# Design review: a nanobody against a TusA family sulfurtransferase

The starting design is a 115-residue nanobody (VHH) modelled against a largely helical face of a bacterial TusA family sulfurtransferase. All structures and effects on binding here are a prediction model's estimates, not measurements.

Target sequence: MKTLKMDIRGQVCPSSLLLVLREINRQHRDLIAGHLRMVILTDNRDATGTVPEAVRNMGVDAVVEKVGGYYRITTQQLKH

Starting design: EVQLVESGGGLVQAGESLRLSCAASGSTSGIFMWGWYRQPPGKQREGVAAIFANDLTIYAESVKGRFAISKANAKNTVYLQMNSLRPEDTAVYYCKVMRPGGEYWGQGTQVTVSS

Co-folded model of the target and the binder:
Amino acid sequence: MKTLKMDIRGQVCPSSLLLVLREINRQHRDLIAGHLRMVILTDNRDATGTVPEAVRNMGVDAVVEKVGGYYRITTQQLKH
Amino acid sequence: EVQLVESGGGLVQAGESLRLSCAASGSTSGIFMWGWYRQPPGKQREGVAAIFANDLTIYAESVKGRFAISKANAKNTVYLQMNSLRPEDTAVYYCKVMRPGGEYWGQGTQVTVSS
């Protein structure tokens, strides 16, 4: 399994967040298959709502962790 | 496939308003994001606003408070209300939607704001 890390801390919304969502969608097949995990680092609280919503609508889950002064969002396969 | 048709562009004076529409047709189930992008003359295309299936919205800082994105799910249509327009808002405005594994773009509509 591969890990793709995207660090958008300090970057301006919405362009950085939209690029993350585009990349998640480009990787849709590999995320669903469990071949890829994505890790997003962001200091933008809006991303903690939008990124998990987007991946869940694609059939993938996400875990959000607050790590000191920023957020880490990690994709994972949906549990059943 | 999804087809997108933008409308509502035109020539206006600074301070005026325009409302853009983007009607989606075809295989529209599963769309999770509706977005507006723009390409100013001689510049790269940039994100302007997006609305998600859960009604969360995001905006470029340069348009916050002036632009409002909304959607009418029954019509498969997304809108961009543009108020207090400035010459720097001049651009071709594009609609984009995302479905799992796919993204679709409209043809673009020209917005020109004269001083």

Numbering runs sequentially along each chain and follows no antibody scheme.

The binder's CDR2 residue I58 and framework residues Y37 and A60 cover a hydrophobic patch formed by target P14, L17 and L18. Also in CDR2, F52, N54 and L56 lie against target L21, G49, T50 and E53, while F32 in CDR1 meets target N25, A54, N57 and M58. CDR3 hydrogen-bonds to target N25 through the backbone of R99, G101 and G102.

## M33Y

Binder M33, in CDR1, only grazes target L18 and L21. In this model, M33Y appears to leave the nanobody much worse at binding, and the starting design remains the current lead. The variant has no reliable pose, though one possibility is that tyrosine's hydroxyl is costly to bury beside two leucines.

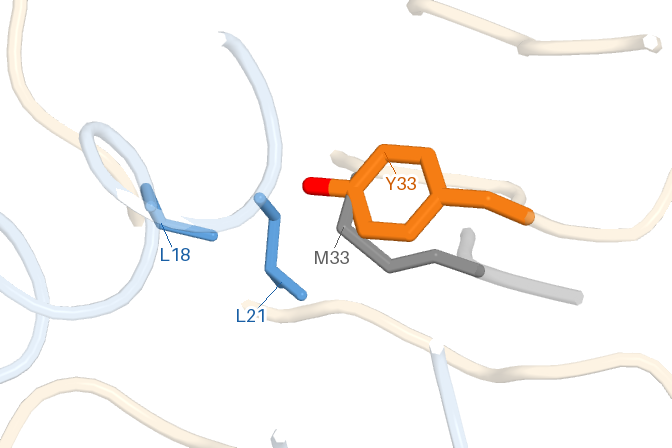
M33Y beside target L18 and L21, with the old side chain in gray, the new one in orange and target residues in blue. Each close-up shows one of several predicted models, with close polar atoms joined by dashes; the description keeps to bonds found in a majority of the models.

## I58Y + R99F

Binder I58 rests on target P14, L17 and L18, and the backbone of binder R99 bonds to target N25. Under I58Y + R99F, predicted binding is worse. The model cannot place the variant with confidence. A ring at 58 may crowd the patch, but either substitution could be responsible.

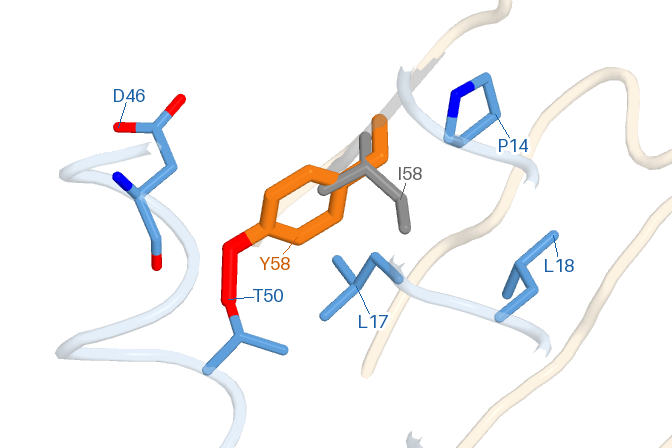
I58Y with target P14, L17, L18, D46 and T50.

## R99Y + G101L

R99Y + G101L changes two binder residues whose backbones bond to target N25. The prediction marks this variant as a much worse binder. No dependable pose emerges. Glycine allows backbone angles that leucine resists, so the loop may lose its shape.

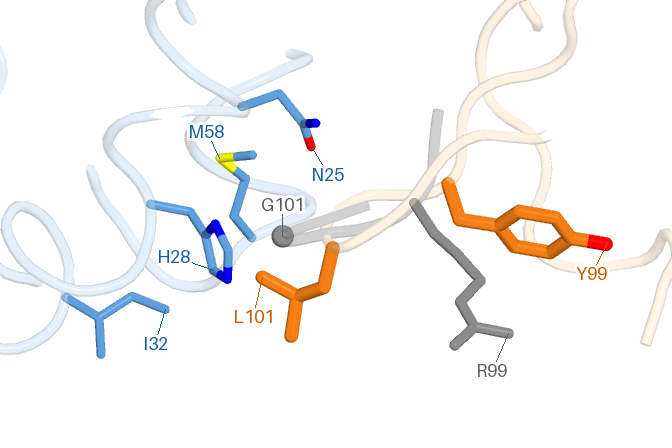
R99Y and G101L with target N25, H28, I32 and M58.

## P100V + G101F

Binder P100 lies against target H28 and M58, and its neighbour G101 bonds to target N25. Set against the current lead, P100V + G101F is predicted to be far inferior. Its placement is uncertain, but replacing both proline and glycine plausibly disrupts the CDR3 turn.

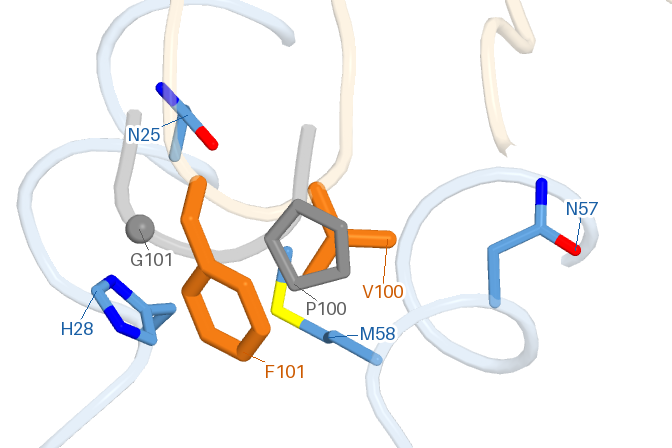
P100V and G101F with target N25, H28, N57 and M58.

## Y59F + M98L

Binder Y59 brushes target C13 and P14, while binder M98 leans on target N25. Applied to the current lead, Y59F + M98L is predicted to disfavor binding. Both substitutions are conservative, and without a trustworthy pose the loss is unexplained.

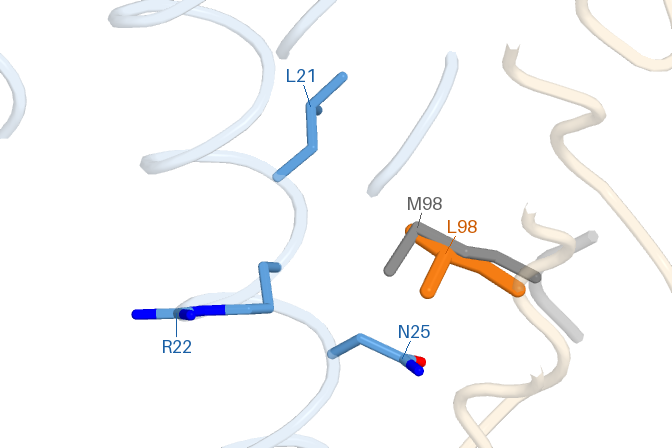
M98L with target L21, R22 and N25.

## L56G + G101E

Binder L56 covers target G49 and T50, and binder G101 bonds to target N25. The L56G + G101E variant is expected to bind much worse. The model finds no convincing arrangement, perhaps because the pair strips packing from CDR2 while restricting the CDR3 backbone.

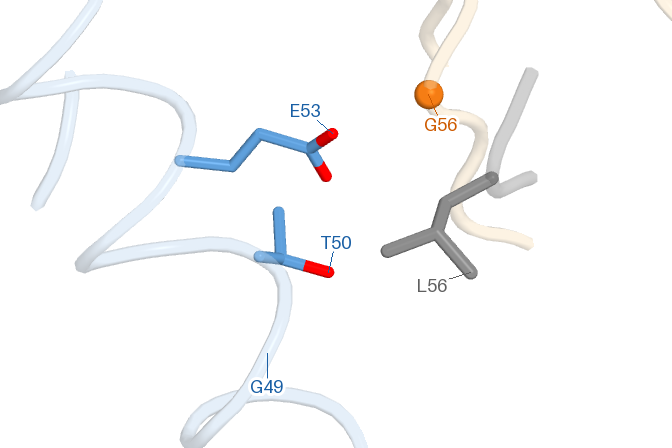
L56G with target G49, T50 and E53.

## P100Q + E103D

Binder P100 contacts target H28 and M58, while binder E103 only just reaches target R22 and N25. In this model, P100Q + E103D appears to weaken binding. The pose is unresolved, so a looser loop and a shorter reach toward target R22 are only possible explanations.

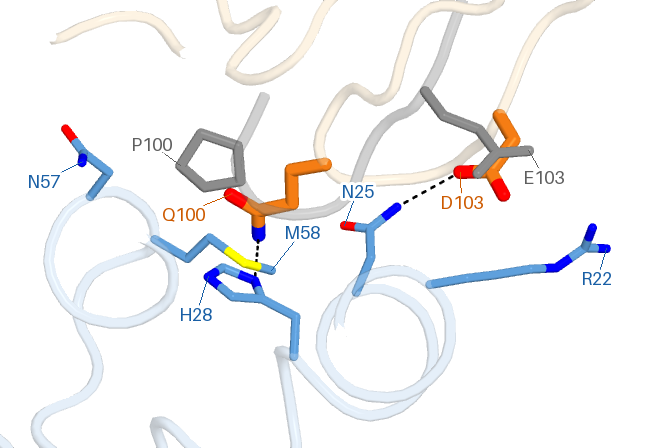
P100Q and E103D with target R22, N25, H28, N57 and M58.

## N54S + G102R

Binder N54 sits against target E53, and the backbone of binder G102 bonds to target N25. Under N54S + G102R, predicted binding is better, and this variant becomes the current lead.

Binder S54 hydrogen-bonds to target E53 through both backbone and side chain, and binder F52 now touches that glutamate too. Binder R102 keeps the backbone bond. A small hydroxyl donor suits a carboxylate and may explain the gain, although the two substitutions are not tested separately.

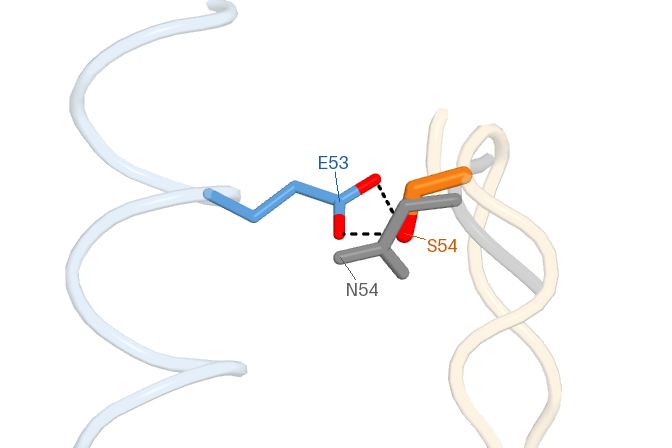
N54S beside target E53.

## Y59Q + R99P

Binder Y59 skims target P14, and binder R99 bonds through its backbone to target N25. Y59Q + R99P is computed to be roughly neutral and is not carried forward. Both contacts persist, and binder M98 gains packing on target L21. Proline has no backbone NH, which suggests that position 99 bonds through its carbonyl.

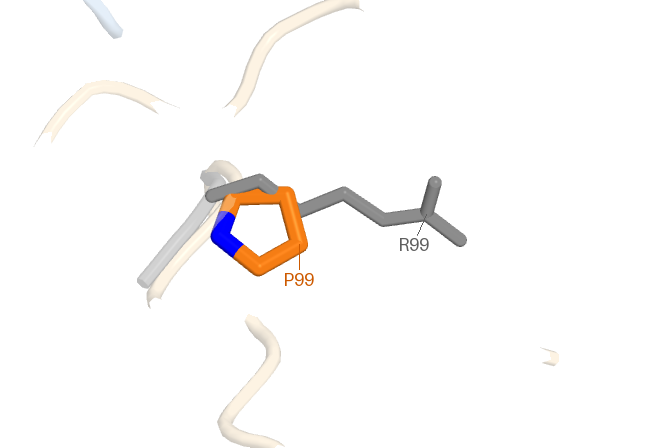
R99P, with no target residue close enough to be drawn.

## S54N + P100R

Binder S54 hydrogen-bonds to target E53, and binder P100 rests on target H28 and M58. Compared with the current lead, S54N + P100R shows far inferior predicted binding.

Binder N54 merely touches target E53, and binder F52 loses contact with it. Binder R100 packs against target M58 and bonds to its backbone, but no longer covers target H28. The lost serine bonds and the lost proline may both contribute.

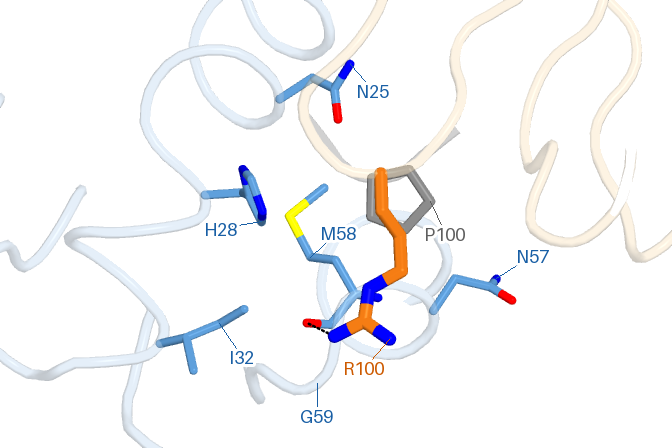
P100R with target N25, H28, I32, N57, M58 and G59.

## L56N + G101A

In the current lead, L56 lies on target G49 and G101 bonds to target N25. Applying L56N + G101A disfavors binding in the model. Binder N56 trades that packing for a hydrogen bond to target E53, while binder A101 keeps its backbone bond and touches target H28. These additions may not repay the lost leucine packing or glycine flexibility.

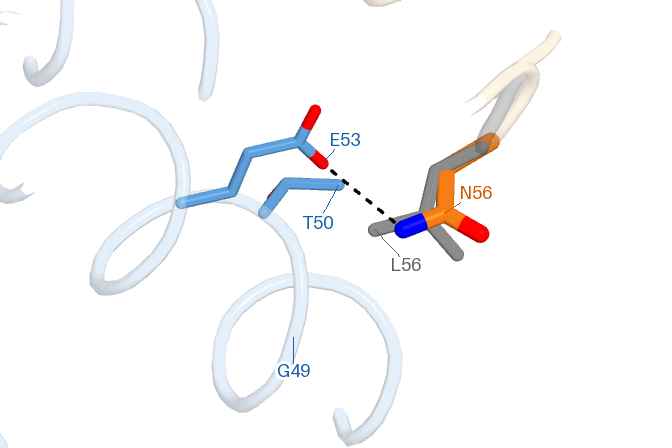
L56N with target G49, T50 and E53.

## M33F

Binder M33 still makes only glancing contact with target L18 and L21. The M33F variant is expected to bind better and becomes the current lead. Binder F33 settles against target L18, where a nonpolar ring probably fills space that methionine leaves open. The contrast with M33Y points to the hydroxyl as a liability, though that variant is built on the starting design.

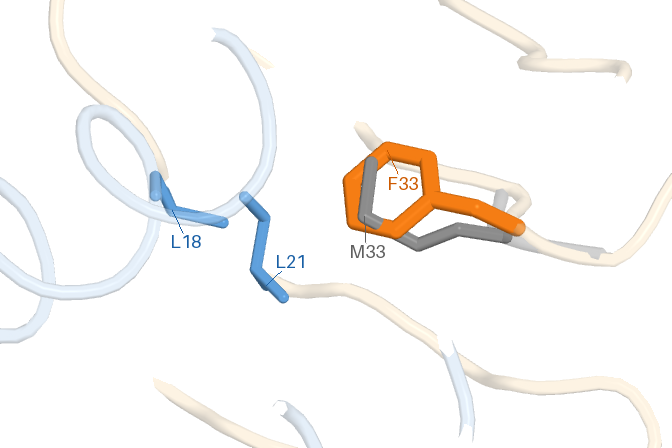
M33F beside target L18 and L21.

## F52H + G101A

Binder F52 spans target L21, T50 and E53, and binder G101 bonds to target N25. In this model, F52H + G101A appears to leave binding much worse. There is no reliable pose to inspect. Histidine may be too polar beside target L21, and G101A also appears in an earlier unfavorable pair.

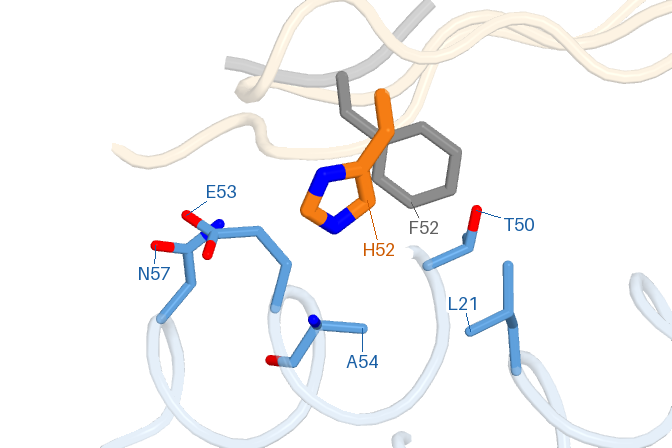
F52H with target L21, T50, E53, A54 and N57.

## F52M + L56R

Binder F52 contacts target L21, T50 and E53, while binder L56 covers target G49 and T50. Under F52M + L56R, predicted binding is much better, making this the current lead.

Binder R56 keeps leucine's contacts and adds a salt bridge to target E53. Binder M52 holds target T50 and E53, while target L21 passes to binder F33. Binder I58 and M98 also gain contact with target T50 and R22, respectively. Arginine plausibly supplies both packing and charge, and flexible methionine may let its neighbours settle, but the credit belongs to the pair.

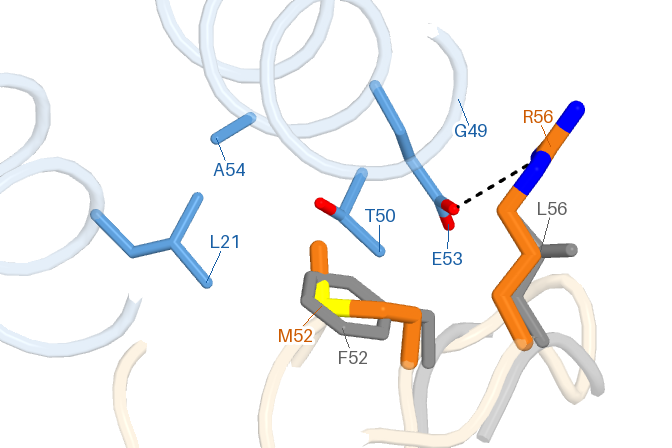
F52M and L56R with target L21, G49, T50, E53 and A54.

## S54G

Binder S54 bonds to target E53 through both hydroxyl and backbone. The prediction marks S54G as a worse binder. Binder G54 keeps only the backbone bond, and binder A53 loses its own backbone bond to the same glutamate. Binder M98 leaves target R22, although binder M52 gains target A54. Serine probably both engages the carboxylate and steadies CDR2.

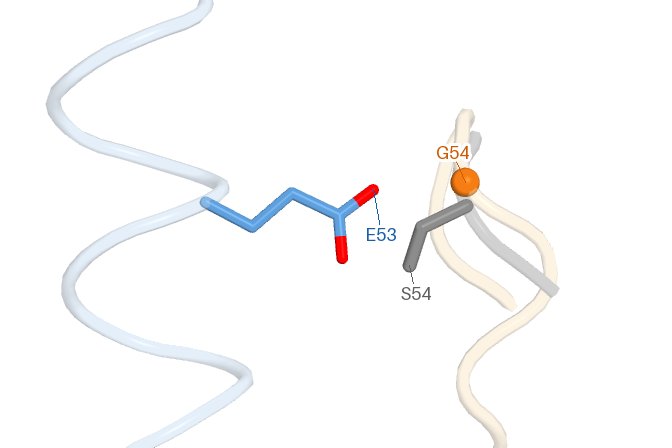
S54G beside target E53.

## F33I

Binder F33 lies across target L18 and L21. Set against the current lead, F33I is predicted to be far inferior. Binder I33 reaches only target L21, and a new contact between binder M52 and target A54 does not compensate. Hydrophobicity alone seems insufficient here without the ring's reach to target L18.

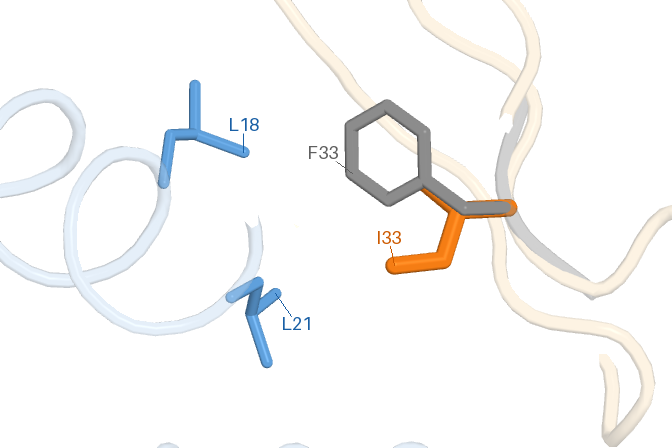
F33I beside target L18 and L21.

## R56N + K96W

Binder R56 covers target G49 and T50 and pairs with target E53, while binder K96 sits near the like charge of target R22. Applied to the current lead, R56N + K96W is predicted to disfavor binding strongly.

Binder W96 packs against target L18 and R22, but binder N56 scarcely reaches target T50 and E53. Binder F32, A53 and I58 lose their respective contacts with target N25, E53 and L18. The missing arginine, displacement by the bulky tryptophan, or both could be responsible.

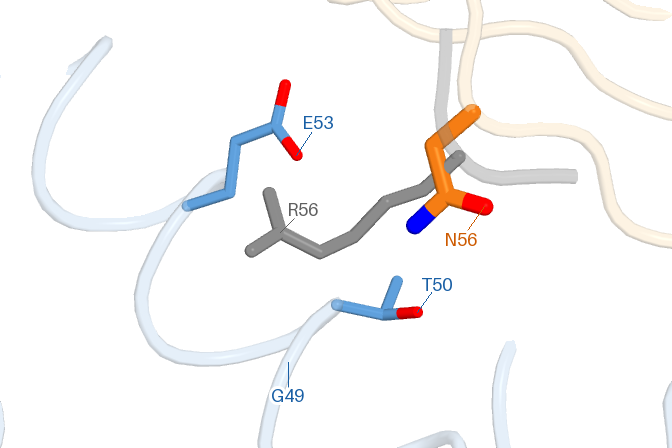
R56N with target G49, T50 and E53.

## The resulting design

The best design carries M33F + F52M + N54S + L56R + G102R. It has a confidently modelled interface and is predicted to bind far better than the starting design.

Final sequence: EVQLVESGGGLVQAGESLRLSCAASGSTSGIFFWGWYRQPPGKQREGVAAIMASDRTIYAESVKGRFAISKANAKNTVYLQMNSLRPEDTAVYYCKVMRPGREYWGQGTQVTVSS

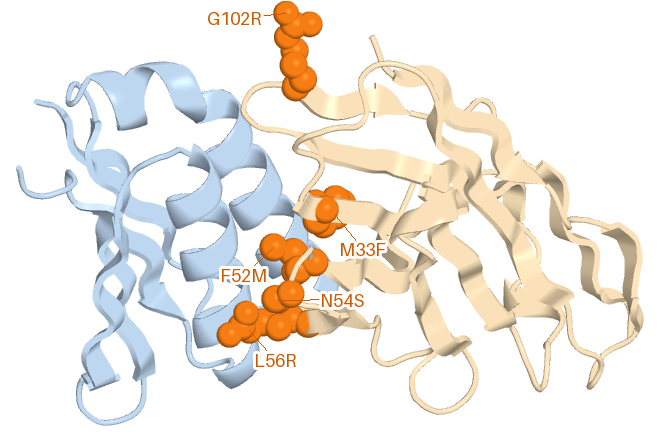
The whole final complex, with the target in pale blue, the binder in pale orange and side chains that differ from the start as orange spheres.

## What this target wants from a binder

Over target P14, L17, L18 and L21, the predictions favor nonpolar cover from binder F33, Y37, I58 and A60. Position 33 has the clearest evidence: phenylalanine is preferred to methionine and isoleucine, and tyrosine fares poorly.

Around target E53, they favor hydrogen-bond donors and positive charge with packing preserved. That means serine at binder 54, backbone bonds from binder 53 and 54, and arginine at 56 together with methionine at 52. Every variant that shortens binder 56 is predicted to bind worse, though each carries a second substitution.

Around target N25, H28 and M58, the best model retains binder F32 and M98 and a CDR3 whose backbone makes the hydrogen bonds. Binder 99 accepts proline and 102 accepts arginine in the pairs tried, and binder E103 forms a salt bridge with target R22. Every variant replacing binder P100 or G101 fares worse, again always in pairs, so the predictions favor leaving that turn intact, even where a larger side chain offers an extra contact.